# Shaping a minibinder against a DUF86 domain-containing protein

The target was a DUF86 domain-containing protein from a Candidatus Jordarchaeia archaeon, possibly a single domain of it: MKRLAVPLKFLEDLKMKSVRELEGDSTLLGGFLWHLYLAVQGCINIALKTISKLSLRTPESYADAFTVLSEEKLIPEELAKKLTAMARFRHILAHVYTKIDLDRVHAVLHHNLADIKEFLKVLATKLQEKKIDVSQI

The starting design was a helical minibinder of 71 residues: SALEEFLDKADGFFRDLIENNPRARRAEPEARALYREFRAELEARPDLSEKELGRKFAEFMAKLIRLLDRY

Here is the predicted structure of the unmutated complex.
């Protein structure tokens, strides 16, 4: 979970910038894409490590890892649906470099970042309630 | 190492970009050349911090964005 501190701080700081500031700065857009990619991959890795540590069913895909967690009541089903959609990050990559991409960047910063943070909080709380050591996840 | 972990993730990102972005696929030879140059630069500097590696990736992305605008 500590591996997410750097990407999450970058995305939080970027949230304070306007769409016009992002439009004029290719380096900020590149930084956004990289840190979002790291954050999403970090959530998937956390889910996979949890599944392995608890010997849960093997997910059929990276995105299915969040469904496995919800089946085990480790995260709410609605949160799992949001993270599953987010884990299919390819649609964001396909739309980079259009005017619509800036609106998508804004939506991600204000909505999906909150879902990532909720995932981390809810999962950590639930694993601690079950007295599972989270230091290696 | 921090560099090895970073490059594994950067390799994955670049592969996903080529596979999912039509402009990147049209520009693939130039995009791969740009990525190889970026990778080689980082491999020559194994002492870079995670913050420095992130900044180098953002600079690479700016170059890549400018390249893709031509396609």
């Amino acid at each position: 979970m500590k591996r997410l501190a750097v990407p999450l701080k970058f995305l939080e700081d970027l949230k304070m910038k306007s769409v016009r500031e992002l439009e004029g700065d290719s380096t900020l857009l590149g930084g956004f894409l990289w840190h979002l990619y790291l954050a999403v991959q970090g959530c998937i890795n956390i889910a996979l490590k949890t599944i392995s540590k608890l010997s849960l069913r093997t997910p059929e895909s990276y995105a299915d890892a969040f469904t496995v967690l919800s089946e085990e009541k480790l995260i709410p089903e609605e949160l799992a649906k949001k993270l599953t959609a987010m884990a299919r990050f390819r649609h964001i990559l396909a739309h980079v470099y259009t005017k619509i991409d800036l609106d998508r960047v804004h939506a991600v910063l204000h909505h999906n970042l909150a879902d990532i943070k909720e995932f981390l909080k809810v999962l950590a709380t639930k694993l601690q309630e079950k007295k599972i050591d989270v230091s290696q996840i | 190492s921090a560099l090895e972990e970073f490059l594994d993730k950067a390799d994955g990102f670049f592969r996903d970009l080529i596979e999912n972005n039509p402009r990147a696929r049209r520009a693939e030879p130039e995009a791969r050349a740009l990525y190889r140059e970026f990778r080689a630069e980082l491999e020559a500097r194994p002492d870079l911090s995670e913050k420095e590696l992130g900044r180098k990736f953002a600079e690479f992305m700016a170059k890549l964005i400018r390249l893709l605008d031509r396609y």

All structures and binding changes described here are a computational model's predictions, not experimental observations.

The site lay on the target's helices. From binder helix 1, Phe6 rested against target Trp34, Lys9 against target Leu38, and Phe13 among target Leu33, Trp34, Tyr37 and Leu93. From binder helix 3, Phe57 also met Trp34, Met61 covered target Gly30, and Ile65 lay against target Leu29 and Tyr97.

Each variant was made from, and compared with, the best design up to that point, called the working design. Mutations always refer to the binder.

## Helix 1 and its neighbors around target Trp34 and Tyr37

The first variant, F6Y/D16F/E50Q, was expected to be a weaker binder. Originally, binder Phe6 had touched target Trp34, Asp16 had hydrogen-bonded to target Tyr37, and Glu50 had leaned on target Val6. The variant could not be placed reliably, so its contacts were unknown. A phenylalanine side chain cannot make Asp16's hydrogen bond, but any of the mutations could have been responsible.

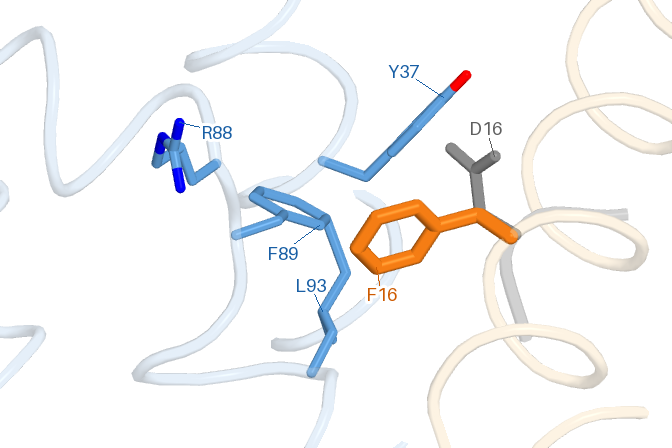
D16F beside target Tyr37, Arg88, Phe89 and Leu93, with the old side chain in gray, the new one in orange and target residues in blue. Dashes in these pictures mark polar contacts in a single prediction; the text counts only contacts that most of the models share.

With F13I/N21A/G54M, predicted affinity fell sharply, and no trustworthy arrangement emerged. The binder lost both the Phe13 ring and the amide of loop residue Asn21, which had hydrogen-bonded to the backbone of target Leu93. It also gained a long side chain where Gly54 had skimmed target Trp34. Lost contacts and crowding were both plausible causes.

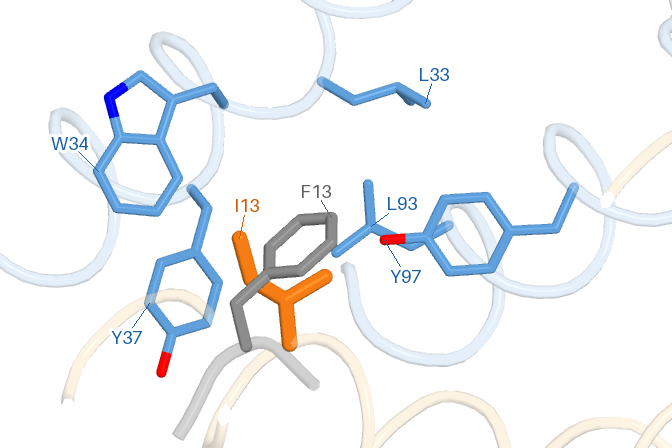
F13I among target Leu33, Trp34, Tyr37, Leu93 and Tyr97.

A10M/N20D/A62Q was computed to be unfavorable. Binder Ala10 had grazed target Trp34, Asn20 had hydrogen-bonded to target Arg90, and Ala62 had sat against target Ser26. An aspartate near an arginine might look attractive, but the variant's placement was too uncertain to show a salt bridge. Enlarging the two alanines may have outweighed any benefit.

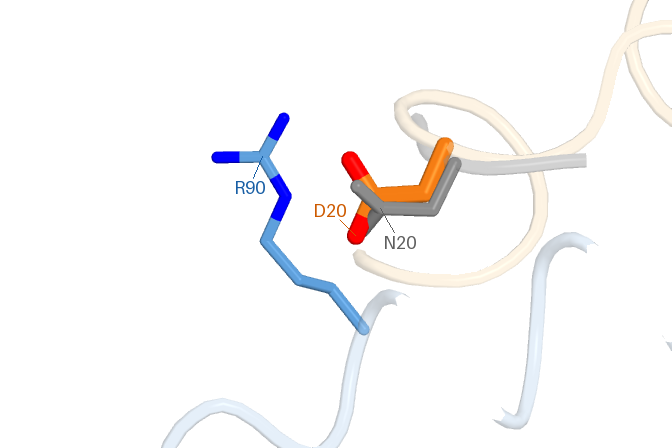
N20D near target Arg90, with the variant laid onto the earlier design's pose.

K9N/A10L/F13I was predicted to diminish binding. The binder shifted, leaving Ile13 against target Arg90 and Leu93, away from Leu33, Trp34 and Tyr37. Binder position 9 traded target Leu38 for faint contact with Tyr37 and Gln41, and binder Leu10 found no lasting partner. Binder Phe6, Leu53 and Phe57 picked up contacts, but Asp16 lost its bond to target Tyr37 and Ile65 left target Tyr97. Branched isoleucine may have been a poor substitute for a flat ring, though it was never tested alone.

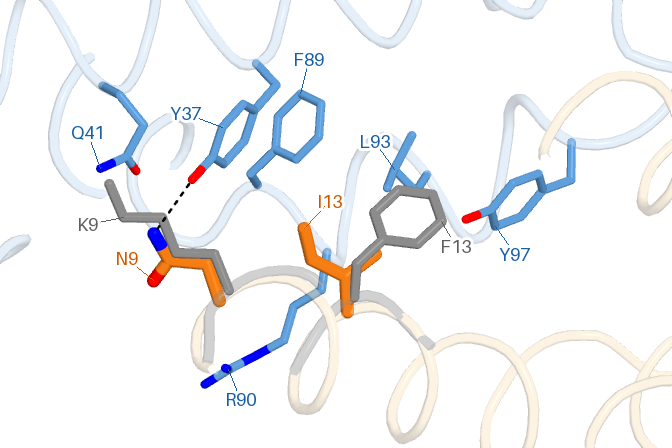
F13I and K9N near target Tyr37, Gln41, Arg90 and Leu93, with the old binder laid onto the new pose.

## The face of helix 3 and the loop after helix 1

Predicted affinity fell with A58N. Like the alanine before it, this helix 3 asparagine only brushed target Thr27, Gly30 and Gly31, so the contacts did not explain the loss.

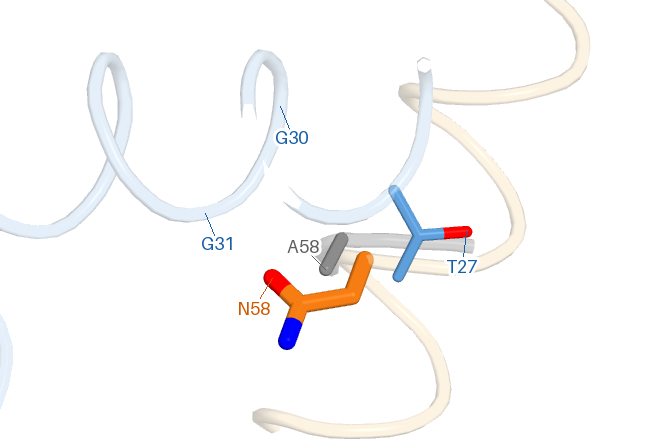
A58N opposite target Thr27, Gly30 and Gly31.

The loop variant N21D was expected to be a weaker binder, and its position on the target was unresolved. Binder Asn21 had hydrogen-bonded to the backbone of target Leu93. Asparagine can donate a hydrogen bond to a backbone carbonyl, whereas the similarly shaped, charged aspartate cannot, which offered a likely explanation.

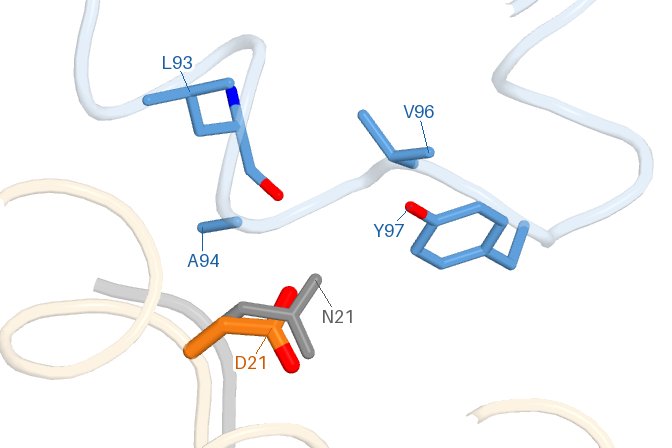
N21D near target Leu93, Ala94, Val96 and Tyr97, with the variant laid onto the earlier design's pose.

K9V/F57K/A62Q was computed to be unfavorable, although its contacts looked richer. Binder Val9 reached target Tyr37 as well as Leu38, Lys57 stayed against target Trp34 and added a backbone hydrogen bond, and Gln62 hydrogen-bonded to target Ser26. Binder Phe60 and Met61 also met Trp34. The cost of partly burying a charged lysine in place of phenylalanine may have exceeded these gains.

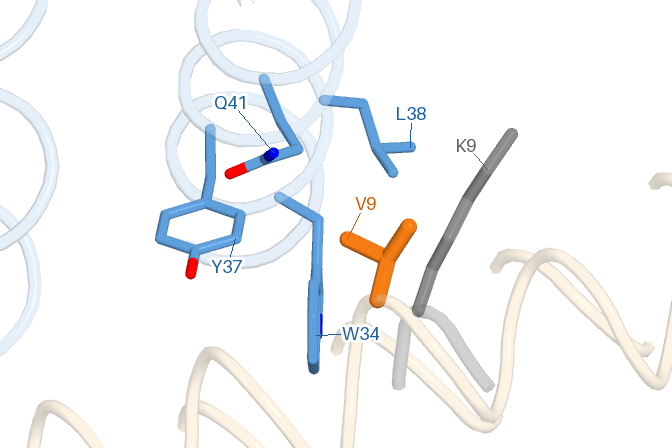
K9V beside target Trp34, Tyr37, Leu38 and Gln41.

F57E alone was predicted to diminish binding greatly. The binder ring that had lain against target Trp34 gave way to a carboxylate, and no dependable complex was found. Together with the preceding lysine variant, this suggested that position 57 needed a nonpolar surface and suited neither charge.

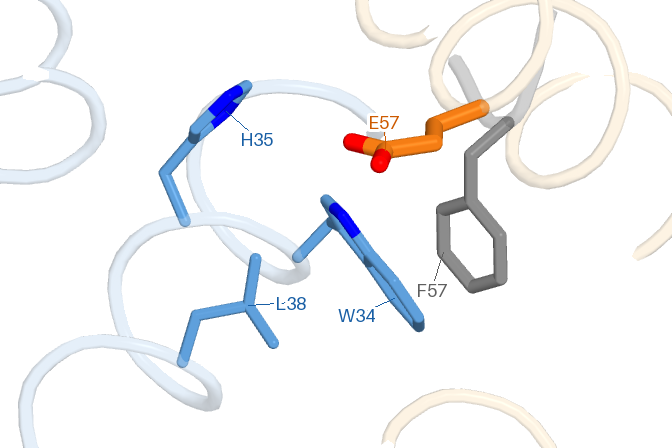
F57E beside target Trp34, His35 and Leu38.

With G54S, still made from the starting sequence, predicted affinity rose. Binder Gly54 had hardly reached target Trp34, whereas serine hydrogen-bonded to it. Tryptophan is largely hydrophobic but has polar atoms too, and a small hydroxyl side chain apparently used one without crowding. Although binder Ile65 lost contact with target Tyr97, this variant became the working design.

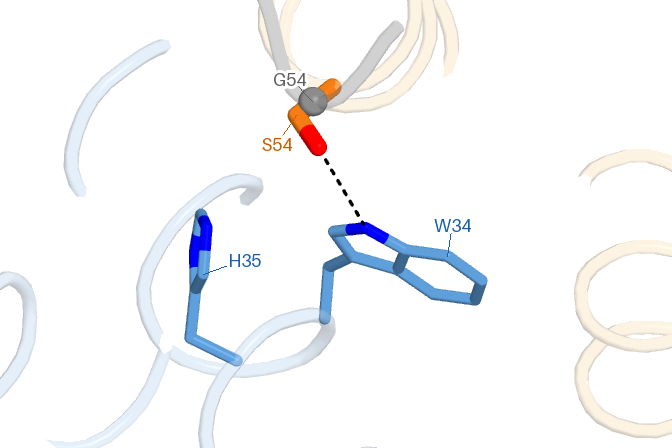
G54S next to target Trp34 and His35.

## The rim, from target Ser26 to Arg90 and Thr98

A62G was predicted to boost binding. Binder Ala62 had rested against target Ser26, while glycine made a backbone hydrogen bond to it. Binder Ile65 regained target Tyr97, Leu17 met target Val96, and Asn21 met target Ala94. Glycine usually costs a helix some stability, but removing the methyl group may have let this one sit closer. The working design now carried G54S/A62G.

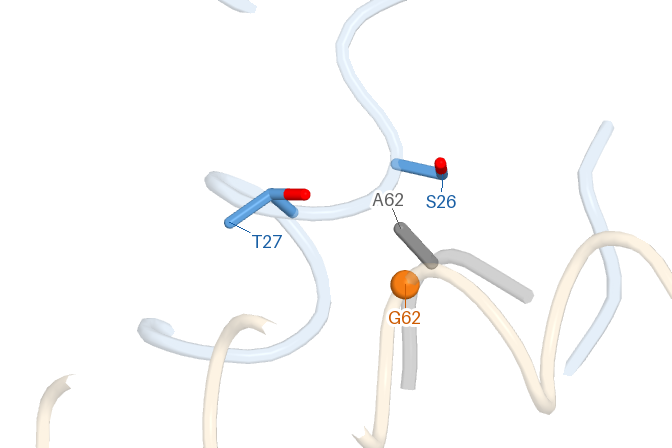
A62G next to target Ser26 and Thr27.

M61S/R66H/D69L left predicted affinity about the same and was not kept. Binder Ser61 still covered target Gly30, and His66 preserved the arginine's hydrogen bond to target Ser26. Binder Leu69 gave up the aspartate's bond to target Thr98 and only grazed Tyr97. Among other rearrangements, binder Asp16 formed a salt bridge with target Arg90, so gains and losses may have balanced.

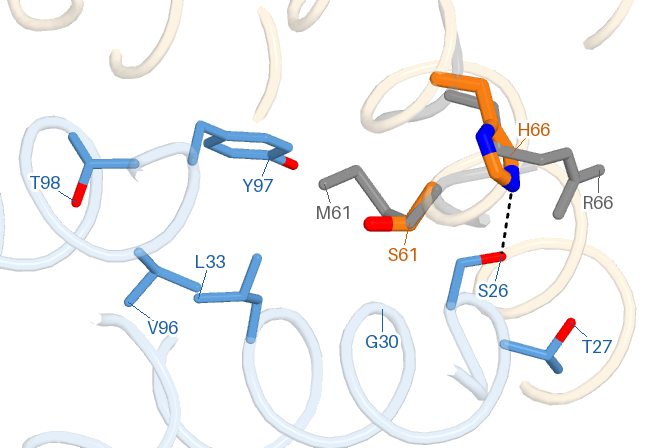
M61S and R66H near target Ser26, Gly30, Leu33, Tyr97 and Thr98.

D69Q was computed to be roughly neutral. Binder Asp69, near the end of helix 3, had hydrogen-bonded to target Thr98, while glutamine made no persistent target contact. That bond seemed to be worth little, perhaps because water competes well at the edge of an interface.

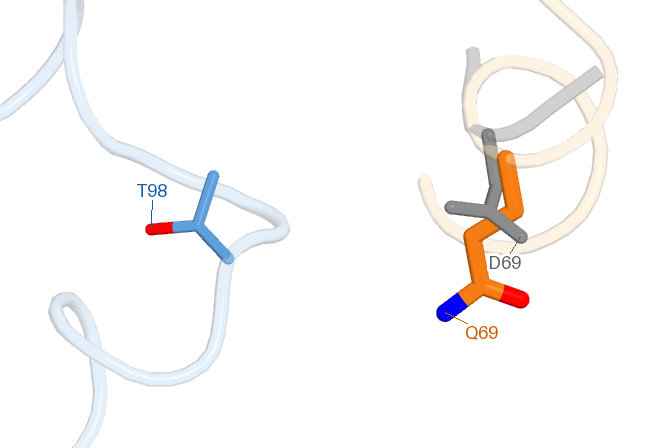
D69Q near target Thr98.

The N20I variant was expected to bind about as well as the working design. Binder Asn20, at the end of helix 1, had lain against target Arg90, and isoleucine extended that contact to target Leu93 and Ala94. The added nonpolar contact brought no clear benefit, and asparagine stayed.

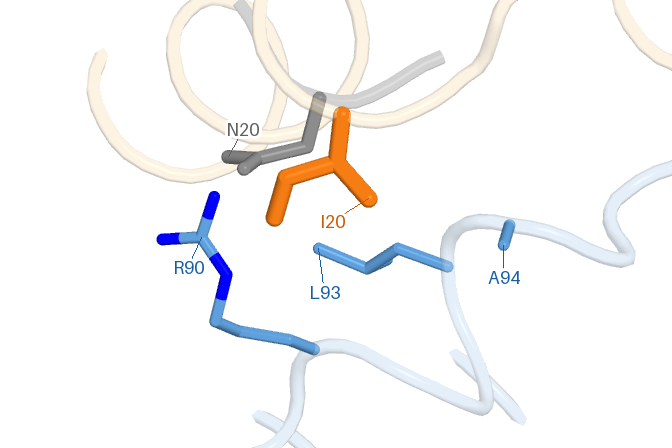
N20I beside target Arg90, Leu93 and Ala94.

Predicted affinity hardly moved with D69T. Threonine remained against target Thr98 without the hydrogen bond, and binder Ile65 slipped off target Tyr97. With leucine, glutamine and threonine all tolerated, binder position 69 appeared permissive. The working design remained G54S/A62G.

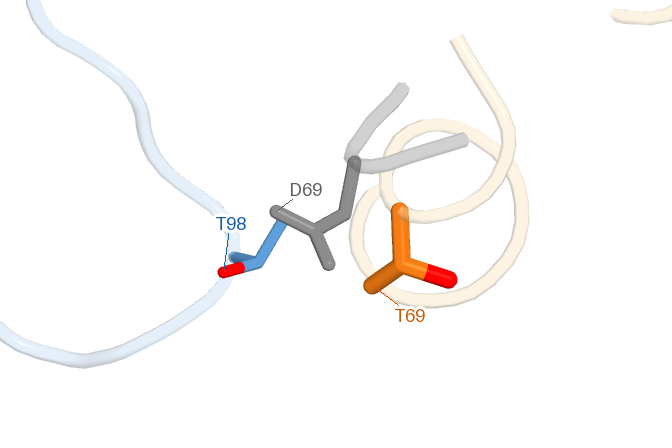
D69T near target Thr98.

## Along helix 1, from target Trp34 to Tyr97

A10L was computed to be strongly unfavorable. Leucine made only the same glancing contact with target Trp34 as alanine. Meanwhile, binder Ser54 lost its hydrogen bond to that tryptophan, and contacts around target Tyr97 rearranged. The extra bulk may have disturbed how the binder's helices sat together, consistent with the earlier losses of variants carrying methionine or leucine here.

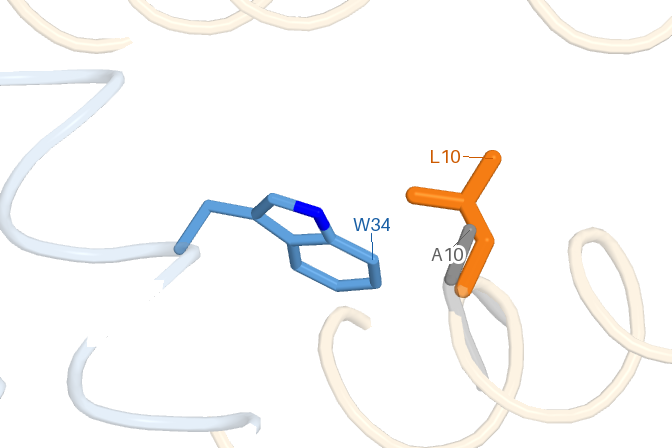
A10L near target Trp34.

K9D/L17F/A58S was expected to be a stronger binder. Binder Lys9 had been close to the similarly positive target Arg3, and aspartate removed that pairing while keeping contact with target Leu38. Binder Leu17 had touched target Leu93 and Val96, whereas Phe17 met the aromatic Tyr97. Binder Ser58 made only light contact, but Ser54 gained target His35 and Asn21 gained target Tyr97. Charge relief and aromatic packing were both plausible contributors, though neither was isolated here. All three mutations entered the working design.

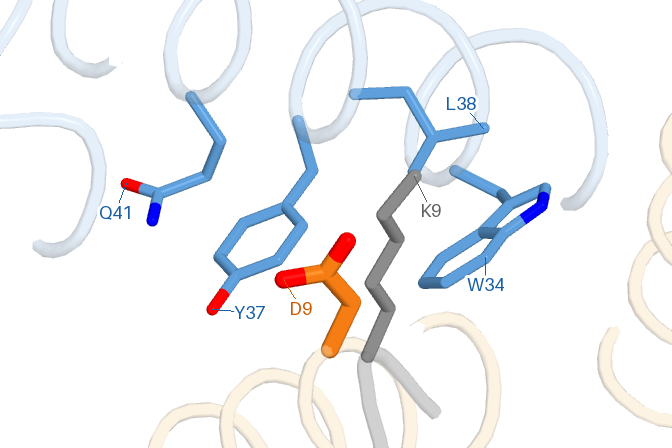
K9D beside target Trp34, Tyr37, Leu38 and Gln41.

With F13H/R23Q/S54E, predicted affinity fell steeply, and the binder could not be positioned with confidence. Histidine brought polarity where binder Phe13 had nestled among target Leu33, Trp34 and Tyr37. Glutamate brought length and charge where binder Ser54 had fitted against target Trp34 and His35. These seemed likelier causes than the change in helix 2, where Arg23 had only skirted target Tyr97 and Thr98.

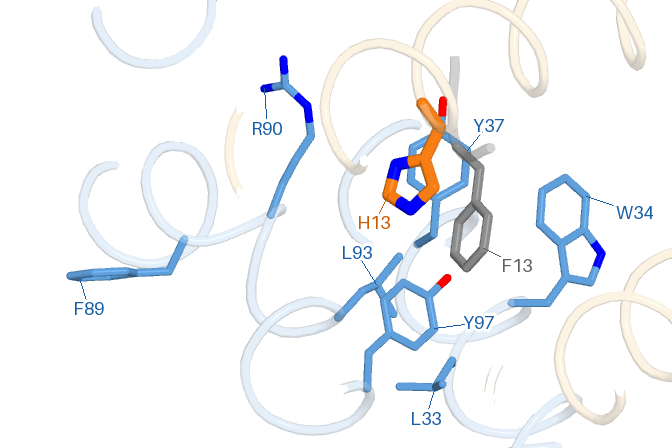
F13H among target Leu33, Trp34, Tyr37 and Leu93.

F17V was predicted to diminish binding severely. The short valine scarcely reached target Tyr97, and the hydrogen bond from binder Ser54 to target Trp34 also disappeared. This single mutation suggested that a large side chain at position 17 helped seat the wider interface, so phenylalanine stayed.

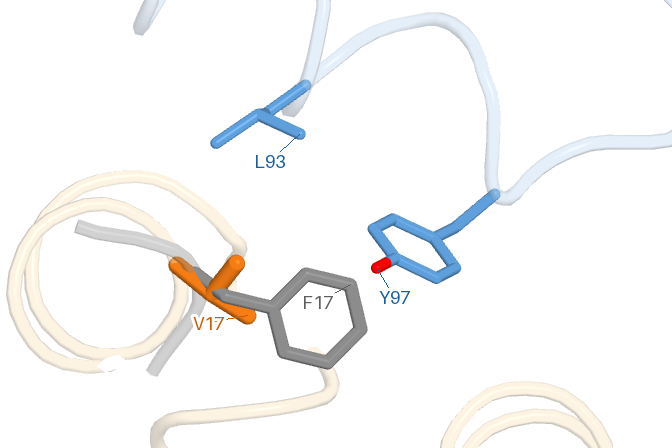
F17V near target Leu93 and Tyr97.

## The whole interface

The best design carried K9D/L17F/G54S/A58S/A62G and was expected to be a far stronger binder than the start, with a confidently modelled interface.

Its sequence was: SALEEFLDDADGFFRDFIENNPRARRAEPEARALYREFRAELEARPDLSEKELSRKFSEFMGKLIRLLDRY

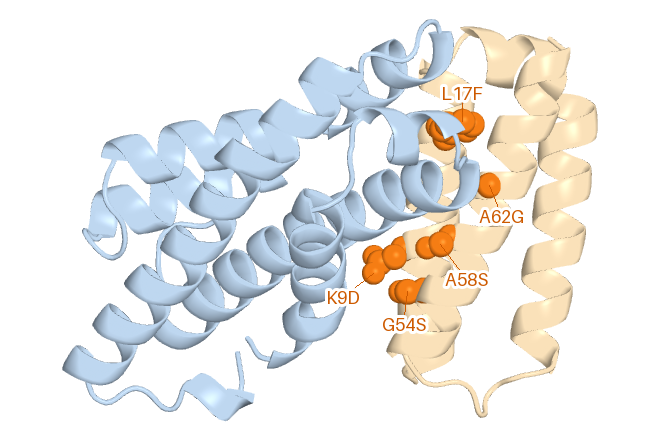
The final complex, with the target in pale blue, the binder in pale orange and the side chains that differ from the start as orange spheres.

The predictions favored an aromatic core on the binder: Phe6 and Phe57 against target Trp34, Phe13 among target Leu33, Trp34 and Tyr37, and Phe17 against target Tyr97, alongside binder Ile65. Where helix 3 approached the target, they favored small residues, with Ser54 hydrogen-bonding to target Trp34 and the Gly62 backbone to target Ser26. Binder position 10 did best as alanine, and position 58 as alanine or serine.

Around that core, the favored design kept Asn21 for the backbone of target Leu93, paired Asp16 with target Arg90, and avoided positive charge at position 9 near target Arg3. Binder position 69 tolerated every replacement tried, and position 20 accepted isoleucine. The predictions argued against charge at binder positions 21 and 57, added bulk at 10 and 58, and a short side chain at 17. Less directly, because the mutations came in groups, they also discouraged replacing Phe13 or placing long side chains at 54 and 62.